# Reading a nanobody's interface with an HTH arsR-type domain-containing protein

The target is an HTH arsR-type domain-containing protein from unclassified Rathayibacter, and the binder is a nanobody; each chain is numbered sequentially from its first residue.

Target sequence: MTTRDSFELPDDVLAASDAFGNRVRLAIIDFLVQSGPSTRGAIASALSVNLKTLQFHLAGLRSLGILRVRALQASTGDWHRQEYVLDRARLDVLVLALQEWSAPPQS

Starting nanobody: QVQLQESGGGLVQPGGSLRLSCAASGSISSYKYVGWYRQAPGKQREPVAISSSSGYPLYAEPVKGRFTISRDNAQNKVYLQMNSLKPEDTAVYYCWLYDDKTFESSWGQGTQVTVSS

In silico complex, binder last:
């Protein structure tokens, strides 16, 4: 997404728009807030979203710093088991950036 | 493994001022975010003021115009100037660093701020 270059908005406001301005992305964030670290399969099942659409939005949220991935330390060698983890610090920053941006100008 | 120690808390009357200081045991200049959170009794810890290495300082709405975050990279200190204090500012205030390379937060032990007449 390169359309942000044509707008003079703070970078974190644009990032917040990309993170929060999509229903699937909001649903992913909401699920992770409530459920904690979760696998892609758990997210797909809970949201009833096809895997291609989910992977697209998970990748977007990762690129914005909202999610990170950690490997599950299973007793087996199951390298396909990864968990998506919400970066709470990054989420806090984006929320504060929106609050700052939307506030009335101080004279 | 940076250690953080807050100071400057205390009891103050409404309308008063306090300056919180946070001393870090190592360099703070490499952290993406440095800032202050607070936690009032029975509430979740919430961000108060965040200084980013690449942006404007960010403030929670209830403190805008009253609180100012600053840092001294040479002395590895972070400050929170708190003016026009209100009873709802009563909380334990925590210094916080965030390392975006390890995705880890470092927290101080907290300093109590009580605003009461």
């Amino acid at each position: 997404m390169t359309t942000r270059d044509s707008f003079e908005l703070p970078d974190d406001v644009l990032a917040a728009s990309d993170a929060f301005g999509n229903r699937v992305r909001l649903a992913i964030i909401d699920f992770l807030v409530q459920s904690g670290p979760s696998t892609r399969g758990a997210i797909a099942s809970a949201l009833s979203v096809n895997l291609k659409t989910l992977q697209f939005h998970l990748a977007g949220l990762r690129s914005l710093g909202i999610l990170r991935v950690r490997a599950l330390q299973a007793s087996t060698g199951d390298w396909h088991r990864q968990e998506y983890v919400l970066d709470r610090a990054r989420l806090d920053v984006l929320v504060l950036a929106l609050q700052e941006w939307s506030a009335p100008p101080q004279s | 493994q940076v250690q953080l120690q807050e100071s400057g808390g205390g009891l103050v009357q409404p309308g008063g001022s306090l300056r919180l200081s946070c001393a870090a045991s190592g360099s703070i200049s490499s952290y993406k975010y440095v800032g202050w959170y607070r936690q009032a009794p029975g509430k979740q810890r919430e961000p108060v003021a965040i200084s980013s290495s690449s942006g404007y300082p960010l403030y929670a709405e209830p403190v805008k115009g009253r609180f100012t975050i600053s840092r001294d990279n040479a002395q590895n200190k972070v400050y929170l100037q708190m003016n026009s204090l209100k009873p709802e500012d009563t909380a334990v205030y925590y210094c916080w660093l965030y390392d975006d390379k390890t995705f880890e937060s470092s927290w101080g032990q907290g300093t109590q701020v009580t605003v009461s007449s």

Every structure here is computed, and so is every change in binding, which reflects how a structure prediction model scores the interface of each variant; nothing was measured.

## Step 1: W to R at position 96, F to Q at position 103

Both mutations fall in the binder's CDR3. In the starting design, W96 packs against the target's A89 and F103 lies against the target's R68. The step swaps one aromatic side chain for a positive charge and the other for a polar amide.

Taken alone, the variant with both mutations may well bind the target much less tightly than the starting design, so the start remains the best design so far. The model finds no reliable pose for either new side chain. A likely reason is the loss of two aromatic surfaces at once, though the pair can't tell us which loss matters more.

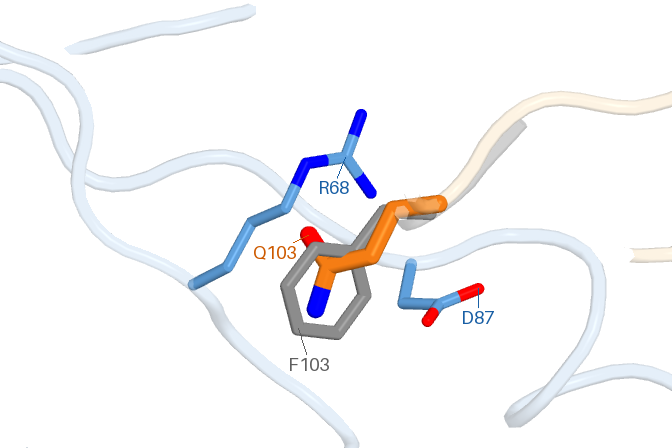
F to Q at position 103, with the old side chain in gray, the new one in orange and the target's R68 and D87 in blue, the variant laid onto the earlier design's pose. The close-ups each come from a single predicted structure, whose polar contacts are dashed; a bond that most other predictions lack is treated as absent in the text.

## Step 2: L to R at position 58, Y to T at position 98

L58, in CDR2, packs on the target's L96, A97 and E100. Y98, in CDR3, hydrogen-bonds to the target's D87 and packs on A89. The mutations put a long, charged side chain at 58 and a small polar one at 98.

Of the two, the best design so far and this variant, the better predicted binder of the target is neither, and the mutations are not carried forward. The modelled pose shifts. R58 keeps L96 and gains a hydrogen bond to the target's Q99, while T98 has only slight contact with V93. Elsewhere, the binder's K32 forms salt bridges with the target's D12 and E100, but Y33 loses its hydrogen bond to R90. The new charge pairing may offset the contacts given up.

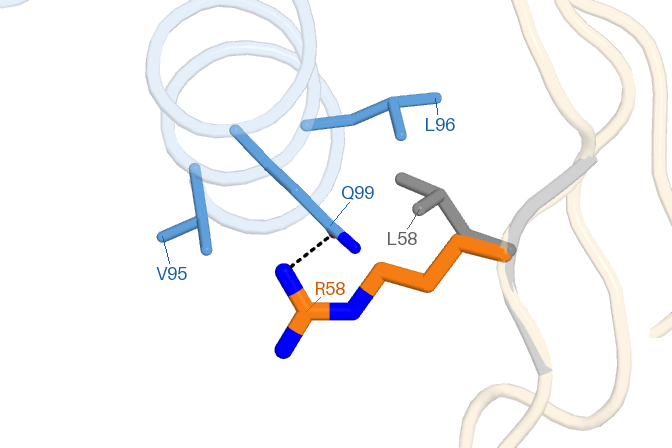
L to R at position 58, with the target's V95, L96 and Q99, the old binder laid onto the new pose.

## Step 3: S to K at position 52, S to N at position 105

S52 sits in CDR2 and S105 in CDR3, and neither has a lasting contact with the target. One mutation adds a long, positively charged side chain, the other a larger polar one.

The form of the binder carrying K52 and N105 is predicted to grip the target more tightly, and it becomes the best design so far. K52 forms a salt bridge with the target's D12, and N105 a hydrogen bond with D87. The binder's I50 gives up its packing on L96. Both new side chains suit acidic partners, which probably contributes to the gain, although the step doesn't separate them.

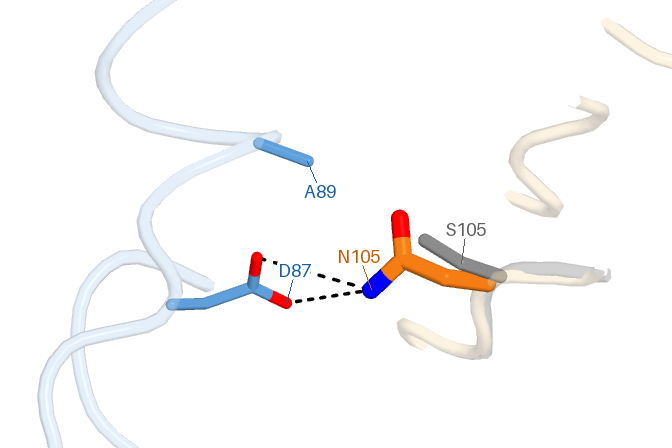
S to N at position 105, with the target's D87 and A89, the old binder laid onto the new pose.

## Step 4: L to F at position 58, F to Y at position 103

L58 still packs on the target's L96, A97 and E100. F103 now packs on L64 and G65 of the target. Here a branched aliphatic side chain becomes aromatic, and an existing aromatic ring gains a hydroxyl.

The L58F and F103Y pair is likely a wash for predicted binding, and the best design so far stays as it was. F58 holds on to L96 alone. Y103 keeps L64 and G65 and adds R90, while its own backbone hydrogen-bonds to the target's R68. The pose shifts, and K52 loses its salt bridge with D12. Position 103 keeps an aromatic ring throughout, which may be why the swap there is tolerated.

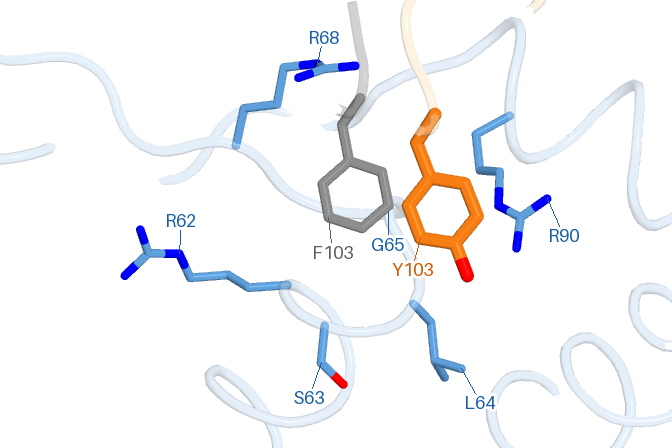
F to Y at position 103, with the target's R62, S63, L64, G65, R68 and R90.

## Step 5: P to F at position 57, Y to L at position 98

P57, in CDR2, only grazes the target's E100. Y98, in CDR3, packs on R90. The mutations bring a bulky aromatic side chain to 57 and replace the aromatic one at 98 with an aliphatic one.

Taken alone, this variant may well bind the target as tightly as the best design so far, which is kept. F57 finds no lasting partner, and L98 still packs on the target's R90. The model also shows the binder's K32 in a salt bridge with D12, Y33 packing on D12 and F103 packing on R90. These extra contacts bring no predicted gain. At 98, leucine seems able to replace tyrosine's packing without its hydroxyl.

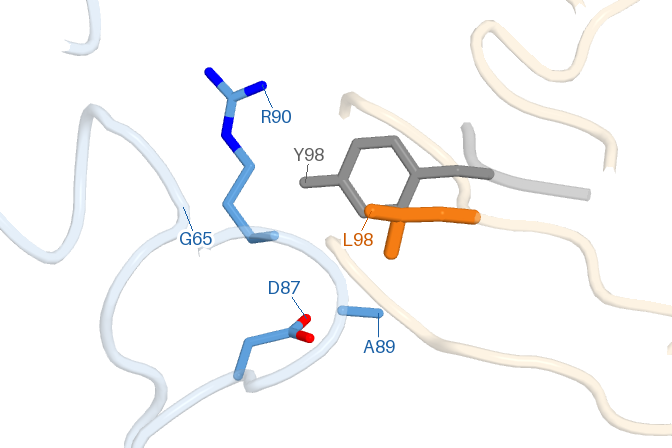
Y to L at position 98, with the target's G65, D87, A89 and R90.

## Step 6: S to D at position 54, Y to S at position 56

Both positions are in CDR2. S54 has no steady contact with the target, and Y56 makes only a faint one with E100. The mutations add a negative charge at 54 and remove an aromatic side chain at 56.

Of the two, the best design so far and this variant, the better predicted binder is the variant, and both mutations are carried forward. Yet neither D54 nor S56 settles against the target. The changes appear elsewhere: K32 forms a salt bridge with the target's D12, Y33 packs on D12, and Y37 trades its hydrogen bond to D92 for one to the backbone of A89. K52 loses its salt bridge with D12. The contacts of the mutated residues don't explain the improvement.

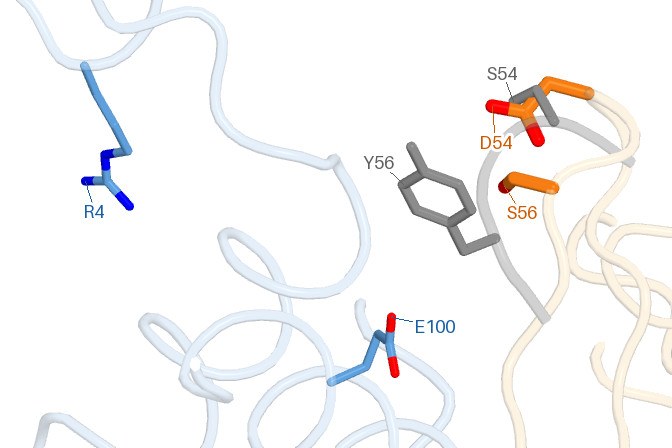
S to D at position 54 and Y to S at position 56, with the target's R4 and E100.

## Step 7: K to S at position 52, F to R at position 103

K52 now has only light contact with the target's D12, and F103 packs on S63 and G65. The step removes a positive charge from CDR2 and places one in CDR3.

The form with S52 and R103 is predicted to grip the target much less tightly, so it is set aside. S52 hydrogen-bonds to the target's E100. R103 hydrogen-bonds to the backbone of S63 and packs on R90, but there it also brings two positive charges together. The binder's K32 loses its salt bridges with D11 and D12, and Y33 no longer packs on D12. The like charges at R90 are a plausible part of the problem, with the change at 52 as a possible contributor.

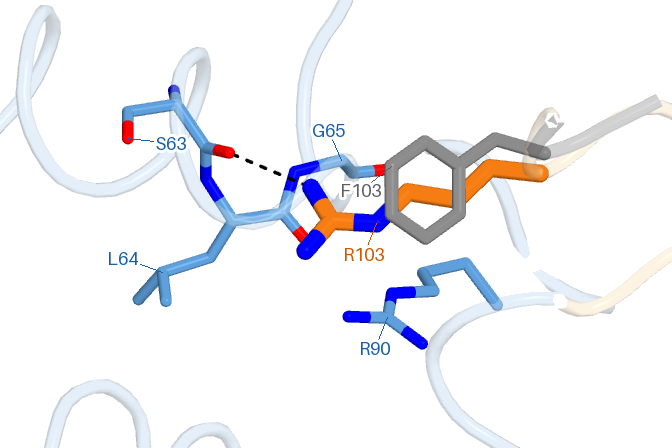
F to R at position 103, with the target's S63, L64, G65 and R90, the old binder laid onto the new pose.

## Step 8: F to D at position 103, N to Y at position 105

Before the change, F103 packs on the target's S63 and G65, and N105 hydrogen-bonds to D87. An aromatic side chain gives way to a small acidic one, and a compact amide to a large aromatic one.

The F103D and N105Y pair is likely a large setback for predicted binding, and the best design so far is unchanged. Neither new side chain has a pose the model can support, so there are no contacts to interpret. Aspartate can't supply the packing surface of phenylalanine, which may be part of the reason, but the two mutations can't be separated here.

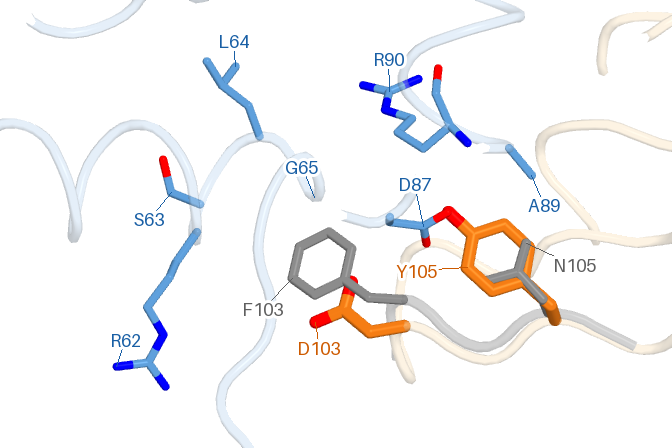
F to D at position 103 and N to Y at position 105, with the target's R62, S63, L64, G65, D87, A89 and R90, the variant laid onto the earlier design's pose.

## Step 9: K to R at position 32, N to Y at position 105

K32, in CDR1, forms salt bridges with the target's D11 and D12. N105 has its hydrogen bond to D87. The first mutation keeps the positive charge but changes the group that carries it; the second again brings in a large aromatic side chain.

Taken alone, this variant may well bind the target less tightly than the best design so far, and it is not kept. The pose shifts. R32 forms its salt bridge with D87 instead and lies near R68, a like charge. Y105 packs on R88 and A89 and hydrogen-bonds to D92. The binder's Y33 loses its contacts with D12 and its hydrogen bond to R90. Tyrosine's greater bulk at 105 may favor this rearrangement.

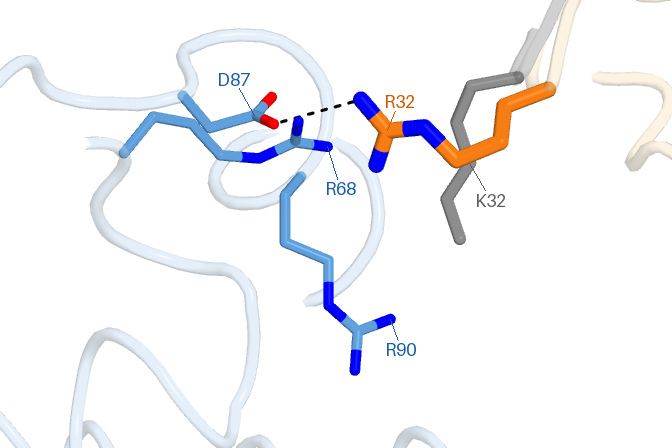
K to R at position 32, with the target's R68, D87 and R90, the old binder laid onto the new pose.

## Step 10: P to L at position 57, D to S at position 99

P57 in CDR2 and D99 in CDR3 both lack a steady contact with the target. The mutations exchange proline for a flexible aliphatic residue and a negative charge for a small neutral side chain.

Of the two, the best design so far and this variant, the better predicted binder is the variant, so L57 and S99 are carried forward. Neither touches the target in the model. K52, however, now forms salt bridges with both D11 and D12, while the binder's D54 comes close to D11, a like charge. The K52 pairing may help, but how the two mutations lead to it isn't visible in the contacts.

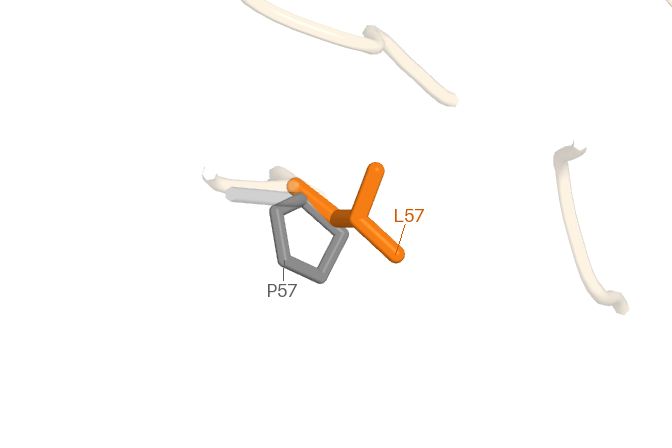
P to L at position 57, where no target residue is close enough to be drawn.

## Step 11: K to D at position 32, L to Y at position 58

K32 again pairs with the target's D11 and D12, and L58 packs on L96, A97 and E100. One mutation reverses the charge in CDR1; the other adds a larger, aromatic side chain with a hydroxyl in CDR2.

The form with D32 and Y58 is predicted to grip the target less tightly, and the best design so far stands. D32 has no lasting contact. Y58 keeps all three of its predecessor's packing partners and adds a hydrogen bond to D12. K52 loses its salt bridge with D11, and I50 its packing on V93. A negative charge at 32 is poorly matched to the acidic D11 and D12, which probably weighs against the variant.

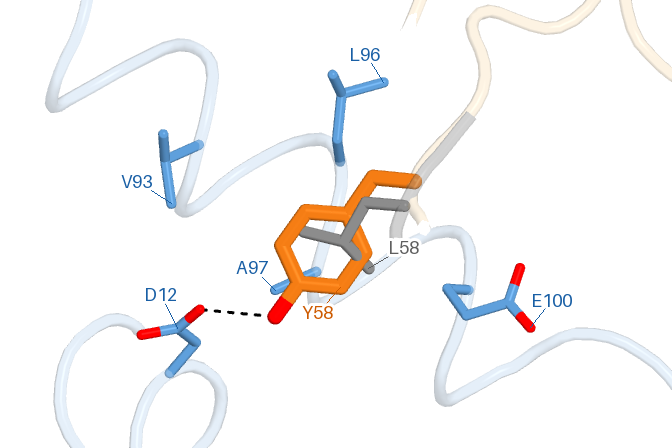
L to Y at position 58, with the target's D12, V93, L96, A97 and E100.

## Step 12: Y to H at position 33, F to N at position 103

Y33, in CDR1, hydrogen-bonds to the target's D12 and R90 and packs on D12 and V93. F103 packs on G65. Both mutations replace a large aromatic side chain with a smaller, more polar one.

The Y33H and F103N pair is likely a large setback for predicted binding, and neither mutation is kept. Much of the modelled contact survives, though: H33 retains both hydrogen bonds and V93, and N103 still packs on G65 while hydrogen-bonding to the backbone of R62. What goes is Y33's packing on D12 and K32's salt bridge with D12. Those losses alone don't clearly account for so large a drop.

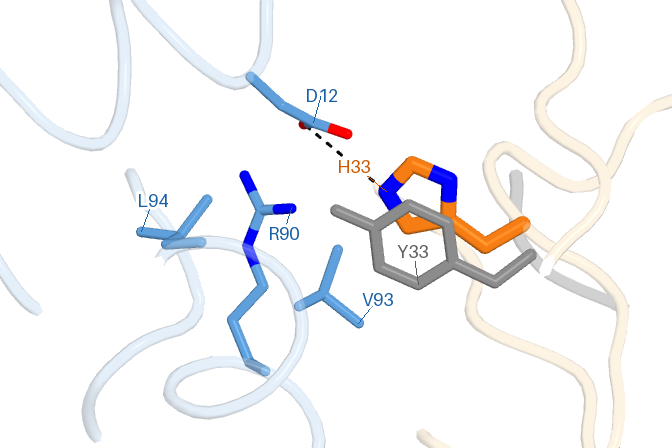
Y to H at position 33, with the target's D12, R90, V93 and L94.

## Step 13: Y to S at position 33, L to G at position 58

Y33 has the same contacts with the target's D12, R90 and V93, and L58 packs on L96, A97 and E100. The mutations cut one side chain down to a small hydroxyl and remove the other entirely.

Taken alone, this variant may well bind the target much less tightly than the best design so far, which is retained. The model can't place either new residue with confidence. Losing so much side-chain surface at two contact positions is a reasonable explanation, with the blame undivided.

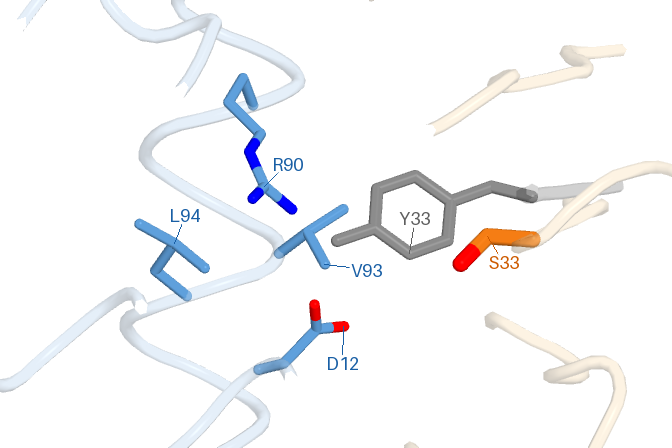
Y to S at position 33, with the target's D12, R90, V93 and L94.

## Step 14: F to I at position 103, N to I at position 105

F103 packs on the target's G65, and N105 hydrogen-bonds to D87. Both become isoleucine, which is greasy but not aromatic and can't form side-chain hydrogen bonds.

Of the two, the best design so far and this variant, the better predicted binder is clearly the best design so far. I103 packs on S63 instead of G65. I105 packs on R68 and D87, but the hydrogen bond is gone, and K52 loses its salt bridge with D11. An aliphatic side chain beside the charged D87 is a poor substitute for a polar one, which may explain part of the loss.

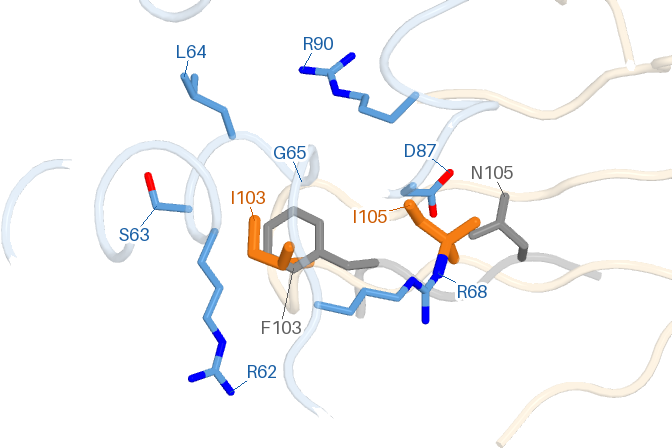
F to I at position 103 and N to I at position 105, with the target's R62, S63, L64, G65, R68, D87 and R90.

## Step 15: K to L at position 52, F to Y at position 103

K52 forms salt bridges with the target's D11 and D12, and F103 packs on G65. The mutations remove the charge at 52 and return a tyrosine to 103.

The form with L52 and Y103 is predicted to grip the target just as tightly, so nothing is carried forward. L52 has only a marginal contact with D12. Y103 still packs on G65 and gains a hydrogen bond to the backbone of S63. Y33 adds packing on R90, while K32 loses its salt bridge with D11. The interactions gained around Y103 may compensate for the missing charge at 52.

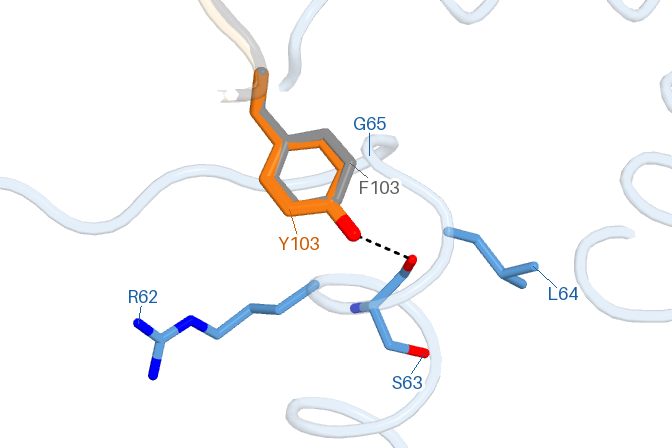
F to Y at position 103, with the target's R62, S63, L64 and G65.

## Step 16: Y to L at position 33, Y to D at position 59

Y33 hydrogen-bonds to the target's D12 and R90 and packs on D12 and V93. Y59, in CDR2, has only a weak contact with L96. The step replaces the first with an aliphatic side chain and the second with an acidic one.

The Y33L and Y59D pair is likely a large setback for predicted binding, and the best design so far is unchanged. L33 keeps V93 but none of the hydrogen bonds, and D59 makes only faint contact with L96 and E100. K32 loses its salt bridges with D11 and D12, and I50 its packing on V93. Leucine can't replace tyrosine's polar interactions, which probably matters here.

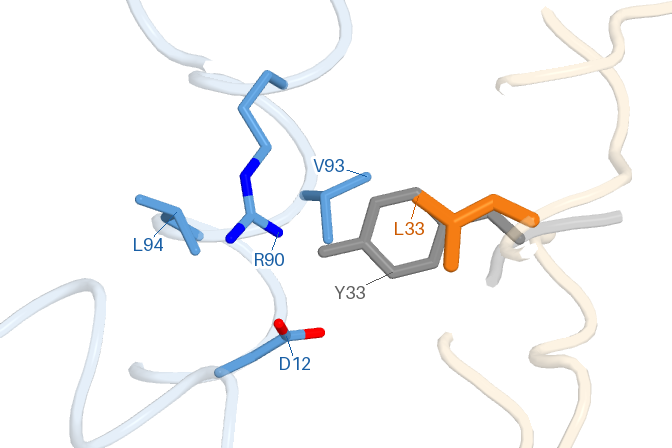
Y to L at position 33, with the target's D12, R90, V93 and L94.

## The final design

The overall best is the design from step 10, carrying K52, D54, S56, L57, S99 and N105. It is predicted to bind far better than the starting nanobody.

Final nanobody: QVQLQESGGGLVQPGGSLRLSCAASGSISSYKYVGWYRQAPGKQREPVAISKSDGSLLYAEPVKGRFTISRDNAQNKVYLQMNSLKPEDTAVYYCWLYSDKTFENSWGQGTQVTVSS

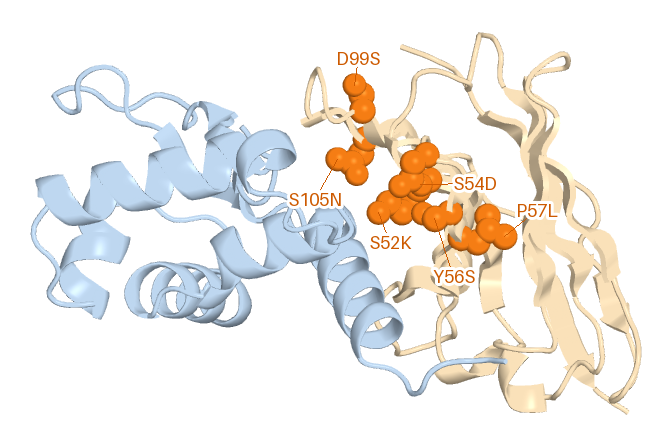
The whole final complex, with the target in pale blue, the binder in pale orange and the side chains that differ from the start as orange spheres.

## What this target wants from a binder

The predictions favor a binder that combines aromatic packing with well-placed polar and charged groups. Position 33 favors tyrosine, which both packs and hydrogen-bonds around the target's D12, R90 and V93. Histidine, serine and leucine all appear in much weaker variants, though always beside a second mutation. Position 103 favors an aromatic ring near S63 and G65: tyrosine holds level twice, while glutamine, arginine, aspartate, asparagine and isoleucine all fall in much weaker pairs.

The target's acidic D11 and D12 favor positive charge nearby. Lysine at 32 serves this well; arginine and aspartate there both accompany losses. Lysine at 52 arrives with an improvement, but leucine can hold level when paired with Y103, so that charge looks helpful rather than essential. Near D87, a compact hydrogen-bonding residue such as N105 fits best, since tyrosine and isoleucine there appear only in weaker pairs.

Position 58 favors a side chain with some reach over L96. Arginine and phenylalanine are tolerated in their pairs, whereas glycine belongs to a much weaker one. Position 98 is more forgiving. W96 packs on A89 and V93 in the final design and is best left alone, although its only test came alongside a change at 103.

What to avoid, then, is losing the aromatic rings at 33 and 103, adding positive charge beside R90, or putting negative charge at 32. The improvements that came with changes at 54, 56, 57 and 99 are a caution: those residues make no steady contact in the final model, apart from D54 lying near D11, so their benefit can't be read from the interface.